Shaping a minibinder against an LprI domain protein

An arginine juts from a helix in the middle of this binding site, offering both a long hydrocarbon stem and a charged, hydrogen-bonding tip. It belongs to a lysozyme inhibitor LprI N-terminal domain-containing protein from Rhodobacterales.

Target sequence: MTAEKLVCDNKTLSDLDGELGRIYRLIMHGKNASIADKKILKASQRGWIKGRNDCWKSVSELTCILSSYVVRISELRIGYVDARKIKETNLSYGPIGLTCEGTKEQFWITQLHTNERFATVIGGSYIFVLSQVPTASGVKYQSQTDDVRASLWIKADVTVFQIRDGIAWNCTTFSP

The starting minibinder has 64 residues and three helices: SLEEELEDDELTPEEMEEILRFMLKQLEKSMKAGGNPGIFPFQLRQFPYLISYFINYFRRKRRR

In silico complex, binder last:
Amino acid sequence: MTAEKLVCDNKTLSDLDGELGRIYRLIMHGKNASIADKKILKASQRGWIKGRNDCWKSVSELTCILSSYVVRISELRIGYVDARKIKETNLSYGPIGLTCEGTKEQFWITQLHTNERFATVIGGSYIFVLSQVPTASGVKYQSQTDDVRASLWIKADVTVFQIRDGIAWNCTTFSP
Amino acid sequence: SLEEELEDDELTPEEMEEILRFMLKQLEKSMKAGGNPGIFPFQLRQFPYLISYFINYFRRKRRR
């Protein structure tokens, strides 16, 4: 099935497509990105579309498309201040900076408030796409794939971040 | 849709050269700074997309 048809037929993907389009237009019509930066964005967005349309080659086409949208929205919010403008309908939030005791690596959290709720954690060479899971307190996300396993637990005073079976880190958040 | 907006908005050869020069400049900056493998600037994260764009662009030009 084509990526276009899957996006059209799935409400979460359709909502993510709308959000990506909203963010892209905010950047392109905003004043903070230079003319050169906008040319880079246009080219990279065309490349992104090609990558999304190649998801049929992946083990799960739906998971590949979903991850592509969630990651791209997060990247644009990290890279362009105009992407972060608040509007009446806003499905994505962040980035929120994350500083952890166990590493000097800077991580960024972006949250997606679609029907199924997601978060990304991006820093260094890491890109994690996490799904919200039930928890007794706060908000908790975890990955569904064994290859890139991670969990993120956001509580009132601390955020706990764990990669694979490693030591869970206590982290603090900040607004950029 | 955003995909429809981008279908007919093709970059000129001059604009493509500008993007390639930008990519080389970012790579040179990363090499001179002794880049930390665990820290990627936002612009370097765009390289896979830009590479995909160029490959697709040249495939389309060869077919025309």

Every structure and binding effect described here is predicted by computer rather than measured. Each step makes replacements in the parent sequence, meaning the best design so far. Target residues, such as that arginine, target R46, are labelled as the target's; all others belong to the binder.

Problem: What does L6→Q/D8→Y/F42→L do, spanning helix 1, the following loop and helix 3?

Solution: Computed binding goes down sharply. L6 lies against target Q45 and R46 and makes a backbone hydrogen bond to the arginine, whereas Q6 reaches only target I49. L42 gives up target E75, G79 and Y80 for target I78. Position 8 makes no lasting contact in either form, so the other two replacements are likelier causes.

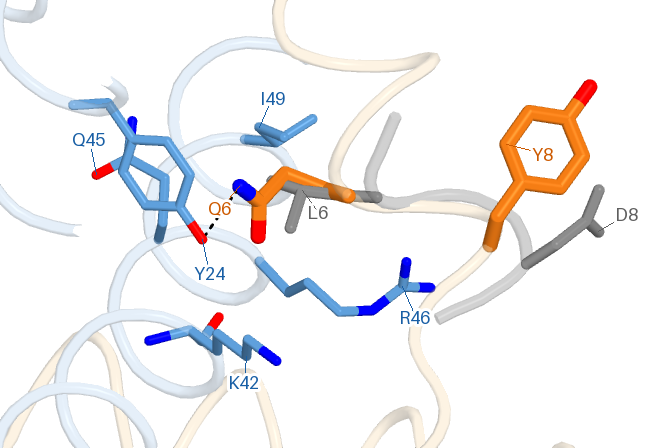
L6→Q/D8→Y is shown near target Q45, R46 and I49, with old side chains gray, new ones orange and target residues blue. Throughout, dashed lines are the polar contacts of just the one model drawn; some don't hold up in repeat predictions, and the text doesn't count them.

Problem: How does L11→V/F22→Y/F42→L fare?

Solution: It scores below the parent sequence. V11 loses a faint loop contact, while Y22 in helix 2 still rests on target I40. L42 again moves to target I78, and binder Q46 again switches its hydrogen bond from target R72 to target S44. The repetition suggests that the F42 ring helps seat helix 3.

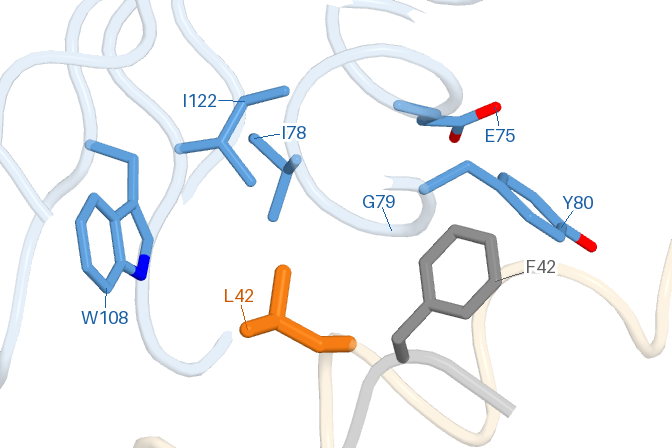
F42→L is shown with target E75, I78, G79 and Y80.

Problem: What follows from S1→D/L6→F/L50→A?

Solution: The calculation strongly disfavors it. No reliable bound arrangement emerges, so the new contacts are unknown. Phenylalanine may crowd the space by target Q45 and R46, or alanine may be too small to cover target A43 and S44 as L50 does from helix 3.

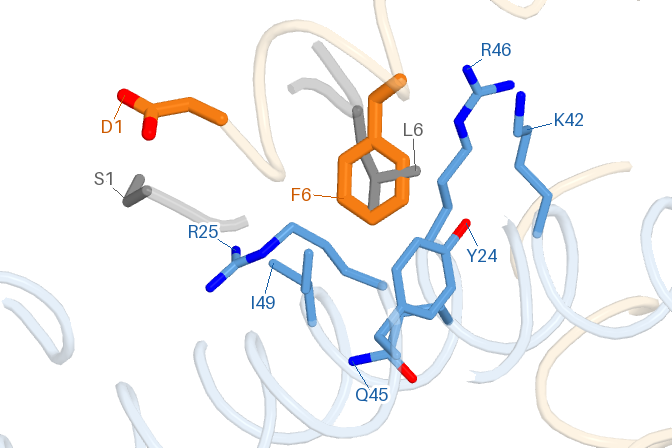
S1→D/L6→F appears beside target Y24, R25, Q45 and R46.

Problem: What is the effect of E7→A/D9→Q/F40→Q?

Solution: Computed binding is about unchanged, and the parent sequence stays. E7 and F40 only graze the target to begin with. In the loop, Q9 loses the salt bridge to target K42 but keeps the backbone hydrogen bond to target R46, suggesting that this particular charge is dispensable.

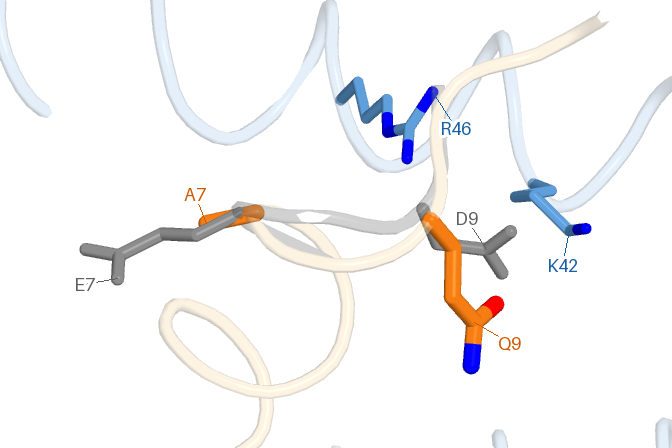
E7→A/D9→Q is drawn with target K42 and R46.

Problem: Where does E18→D/L50→K, in helices 2 and 3, leave the design?

Solution: It is predicted to bind far more weakly, and cannot be placed with confidence. Lysine brings a charge to where leucine covers target A43 and S44, and burying a charge is usually costly. The shorter D18 may also miss the salt bridge that E18 makes with target K39.

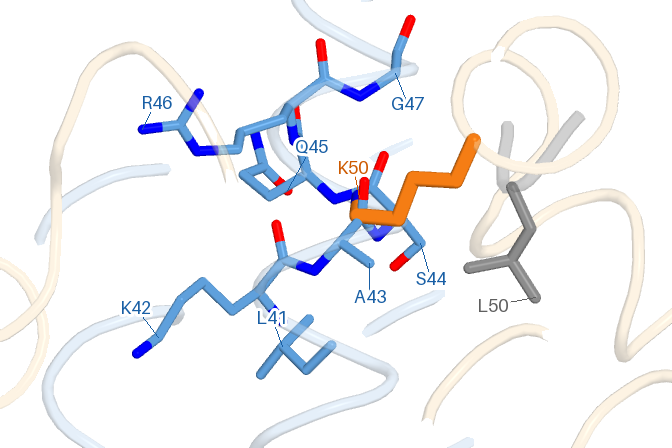
L50→K, laid onto the earlier design's pose, is shown by target A43, S44 and G47.

Problem: What happens with E18→A/I19→S in helix 2?

Solution: Computed binding goes down. A18 touches target K39 but cannot pair with its charge, and the small, polar S19 only brushes target I40, which isoleucine covers. A new salt bridge from E15 to target K42 apparently does not make up the difference.

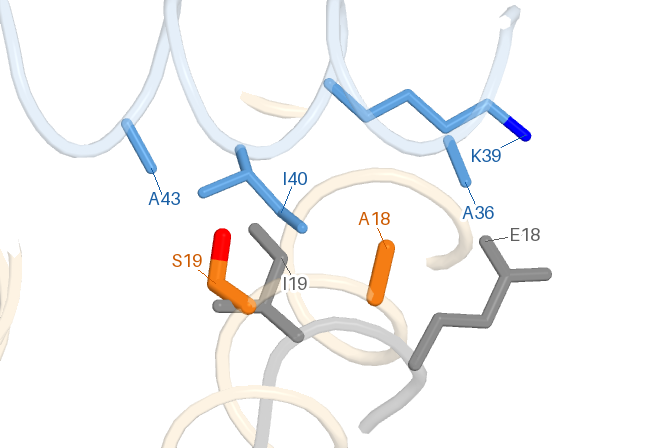
E18→A/I19→S appears with target K39, I40 and A43.

Problem: How does helix 3 take I39→L/L50→V?

Solution: The variant scores about level with the parent sequence and is not carried forward. Position 39 hardly engages the target, and V50 retains the contacts with target A43 and S44. A branched hydrophobic side chain seems sufficient there.

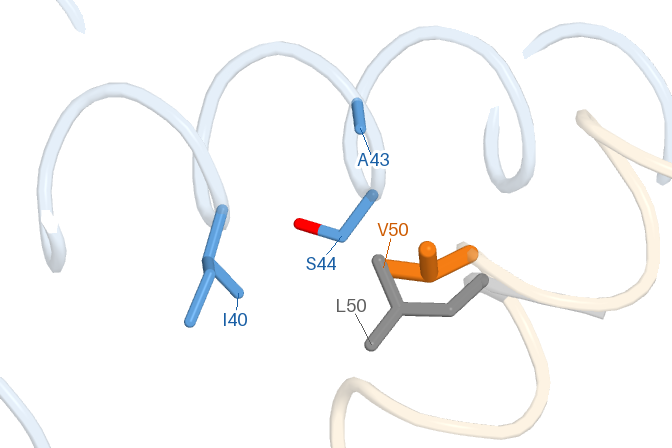
L50→V is shown against target I40, A43 and S44.

Problem: What comes of E5→R/E15→A/S52→F, one replacement in each helix?

Solution: It is disfavored by the calculation. R5 loses the salt bridge to target R25, and A15 no longer reaches target K39. F52 gains packing against target G47 and G51, but the losses presumably outweigh it.

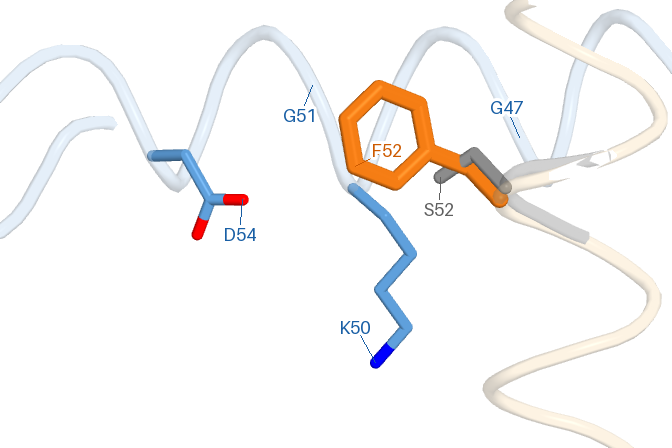
S52→F is drawn beside target G47, K50 and G51.

Problem: What does E10→A/I19→L/Y53→D do?

Solution: It is predicted to bind more weakly. In helix 3, D53 trades the tyrosine's packing on target A43 and R46 for salt bridges to target R46 and K50. L19 moves from target I40 to target A43, while position 10 stays marginal. The whole binder shifts, losing polar links to target K39, R72 and G124, which may cost more than the new bridges return.

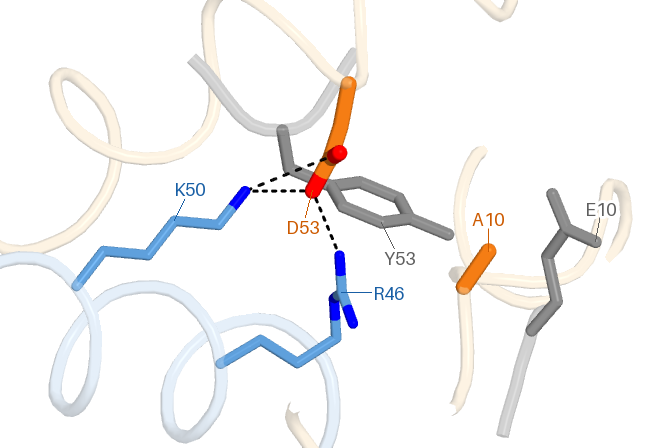
E10→A/Y53→D is shown with target R46 and K50, the old binder laid onto the new pose.

Problem: How does L2→M/L11→F, in helix 1 and the loop, fare?

Solution: Computed binding goes up, and this becomes the parent sequence. M2 keeps the leucine's contacts with target Y24 and Q45, extends to target L20, W48 and I49, and adds a backbone hydrogen bond to target D17. F11 settles onto target K39, K42 and A43, which L11 only skims. D9 loses its salt bridge, but the flexible methionine and broad ring both seem to fill space better. Their shares of the gain cannot be separated.

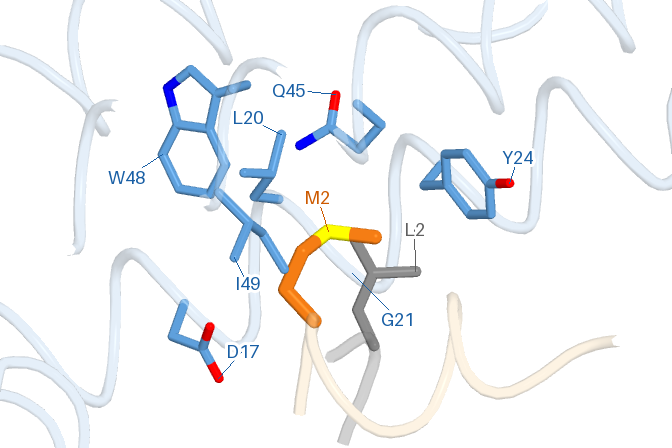
L2→M appears among target D17, L20, Y24, W48 and I49.

Problem: What is the effect of Q46→E/Y53→E in helix 3?

Solution: It scores below the new parent sequence. E46 turns a hydrogen bond with target R72 into a salt bridge, but also sits near the negative target E75, a possible source of repulsion. E53 still lies on target A43 and R46, without the tyrosine's hydrogen bond to that arginine. In the loop, D8 loses the links it has in the parent sequence to target K42 and R46.

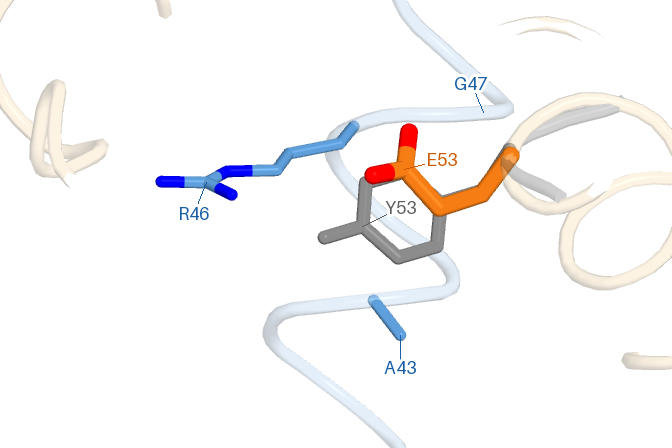
Y53→E is shown with target A43, R46 and G47.

Problem: What about P41→R/F42→V, earlier in the same helix?

Solution: The variant is predicted to bind much more weakly. R41 gains a salt bridge to target E105 where proline has no stable contact. V42, however, touches target E75 and I78 while abandoning target G79 and Y80, and binder Q46 lets go of target R72. This echoes the leucine variants and points to the missing ring.

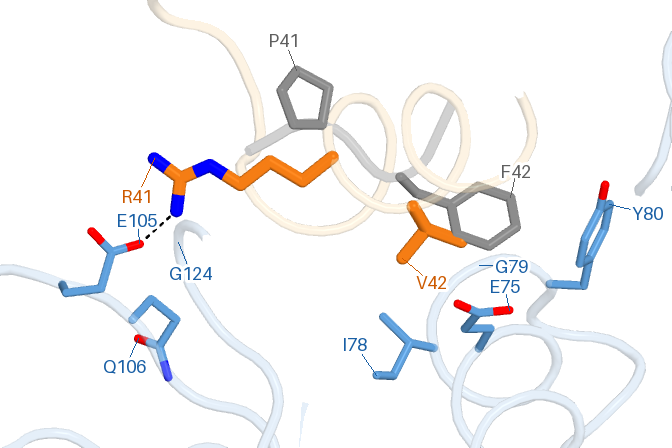
P41→R/F42→V is drawn with target E75, I78, Y80 and E105.

Problem: Where does E5→L/L50→V/Y53→E lead?

Solution: Computed binding goes down. L5 touches target G21 and R25 but forfeits the salt bridge. V50 loses the contact that L50 now has with target I40, and E53 leaves target A43 while pairing with target K50. Since valine is tolerated in an earlier step, the lost charge at position 5 is a plausible, unproven cause.

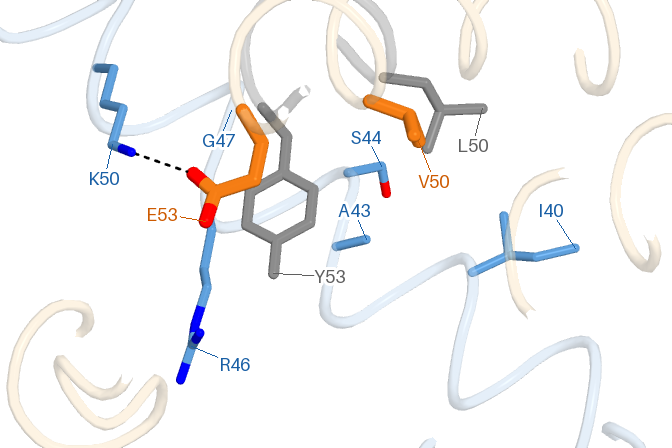
L50→V/Y53→E appears near target I40, A43, R46 and K50.

Problem: What happens with F22→N/P41→R/Y53→E?

Solution: It is favored by the calculation, and all three replacements enter the parent sequence. N22 largely withdraws from target I40, but M23 moves onto it, I19 meets target K39, and Q26 hydrogen-bonds to target D37. R41 now leans on target G124, and E53 preserves the packing on target A43 and R46. Helix 2 may sit better, though no single replacement can be credited. Both P41→R and Y53→E also occur in disfavored variants, so the company they keep matters.

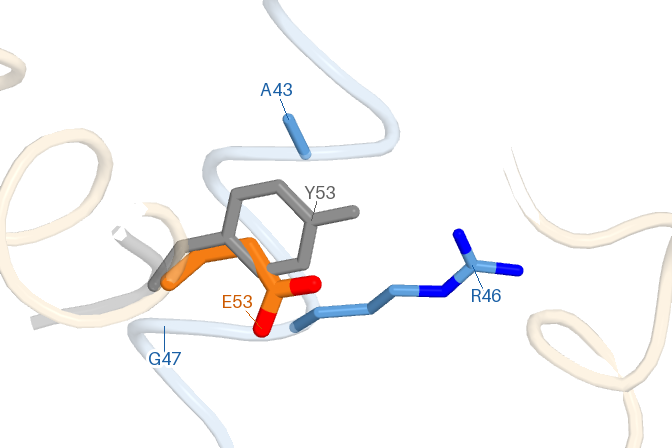
Y53→E is drawn beside target A43, R46 and G47.

Problem: How does E5→K/E10→S/R45→Y compare?

Solution: It scores far below the parent sequence, with no dependable model of the complex. K5 would put a positive charge by target R25 in place of a salt bridge. A rigid tyrosine may also fit poorly where R45 reaches from helix 3 to target I127. E10 has little contact to lose.

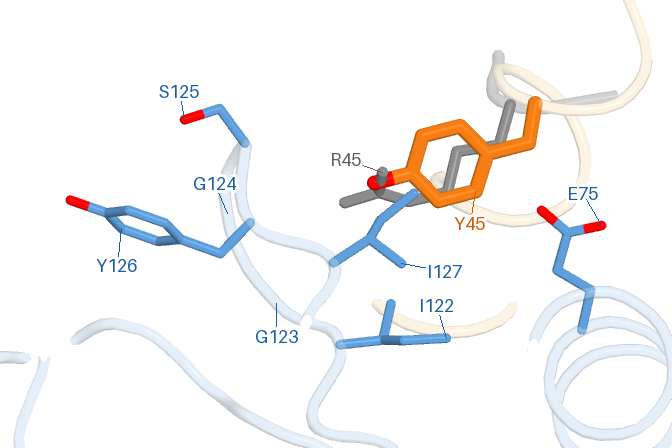
R45→Y is shown near target I122, G124 and I127.

Problem: What does I39→L/F42→V do in helix 3?

Solution: Computed binding falls steeply. L39 gains a contact with target G79, but V42 loses target Y80, and Y49 loses its hydrogen bond to target E75. Because I39→L is part of an earlier neutral step, the valine is the likelier cause.

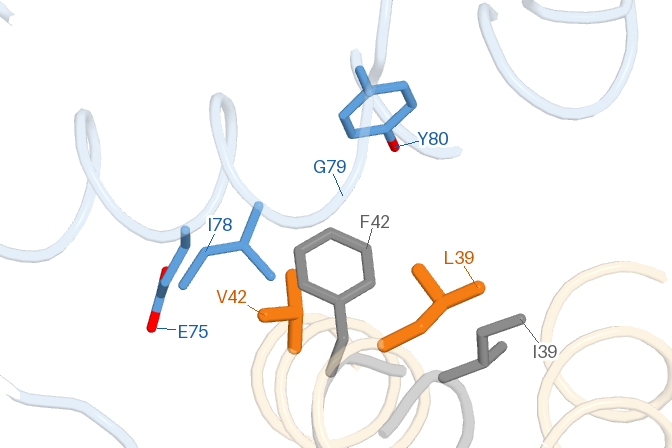
I39→L/F42→V appears with target E75, I78, G79 and Y80.

Problem: What comes of E3→D/E4→W/Q26→K, in helices 1 and 2?

Solution: It is predicted to bind more weakly. E3 rests on target I49 and pairs with target R52 despite acidic neighbors, whereas D3, one carbon shorter, holds neither. Binder position 4 stays out of contact. K26 converts the hydrogen bond with target D37 into a salt bridge, apparently too little to compensate, and F42 slips off target Y80.

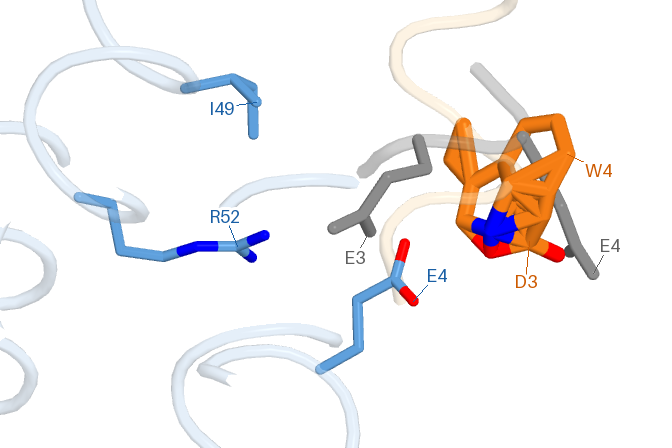
E3→D/E4→W in the binder is shown with target E4, I49 and R52.

The best design carries L2→M/L11→F/F22→N/P41→R/Y53→E and is predicted to bind far more tightly than the start, with a confidently modelled interface.

Final sequence: SMEEELEDDEFTPEEMEEILRNMLKQLEKSMKAGGNPGIFRFQLRQFPYLISEFINYFRRKRRR

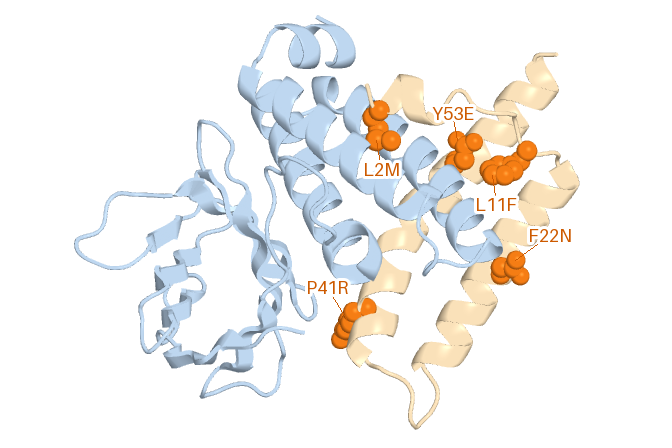
The final complex has the target in pale blue and the binder in pale orange, with side chains that differ from the start as orange spheres.

The predictions favor well-fitted hydrophobic side chains bordered by polar ones, although every step combines replacements, so each preference is an inference. Helix 1 does best with methionine at 2 against target L20, Y24 and I49, leucine at 6 beside target R46, and glutamates at 3 and 5 to reach target R52 and R25. In the loop, phenylalanine at 11 suits the stems of target K39 and K42. Helix 2 covers target I40 with I19 and M23, while Q26 bonds to target D37.

On helix 3, the clearest preference is for phenylalanine at 42, spanning target E75, G79 and Y80. Position 50 suits leucine or valine, and neutral Q46 bonds to target R72. Y49 lies against target S44, G47, W48 and R72, though no replacement tests it. The calculations argue against smaller aliphatic residues at 42, alanine or lysine at 50, replacing L6 or I19, shortening E3 and removing the negative charge at 5. They also give little reason to trade established packing for a new salt bridge.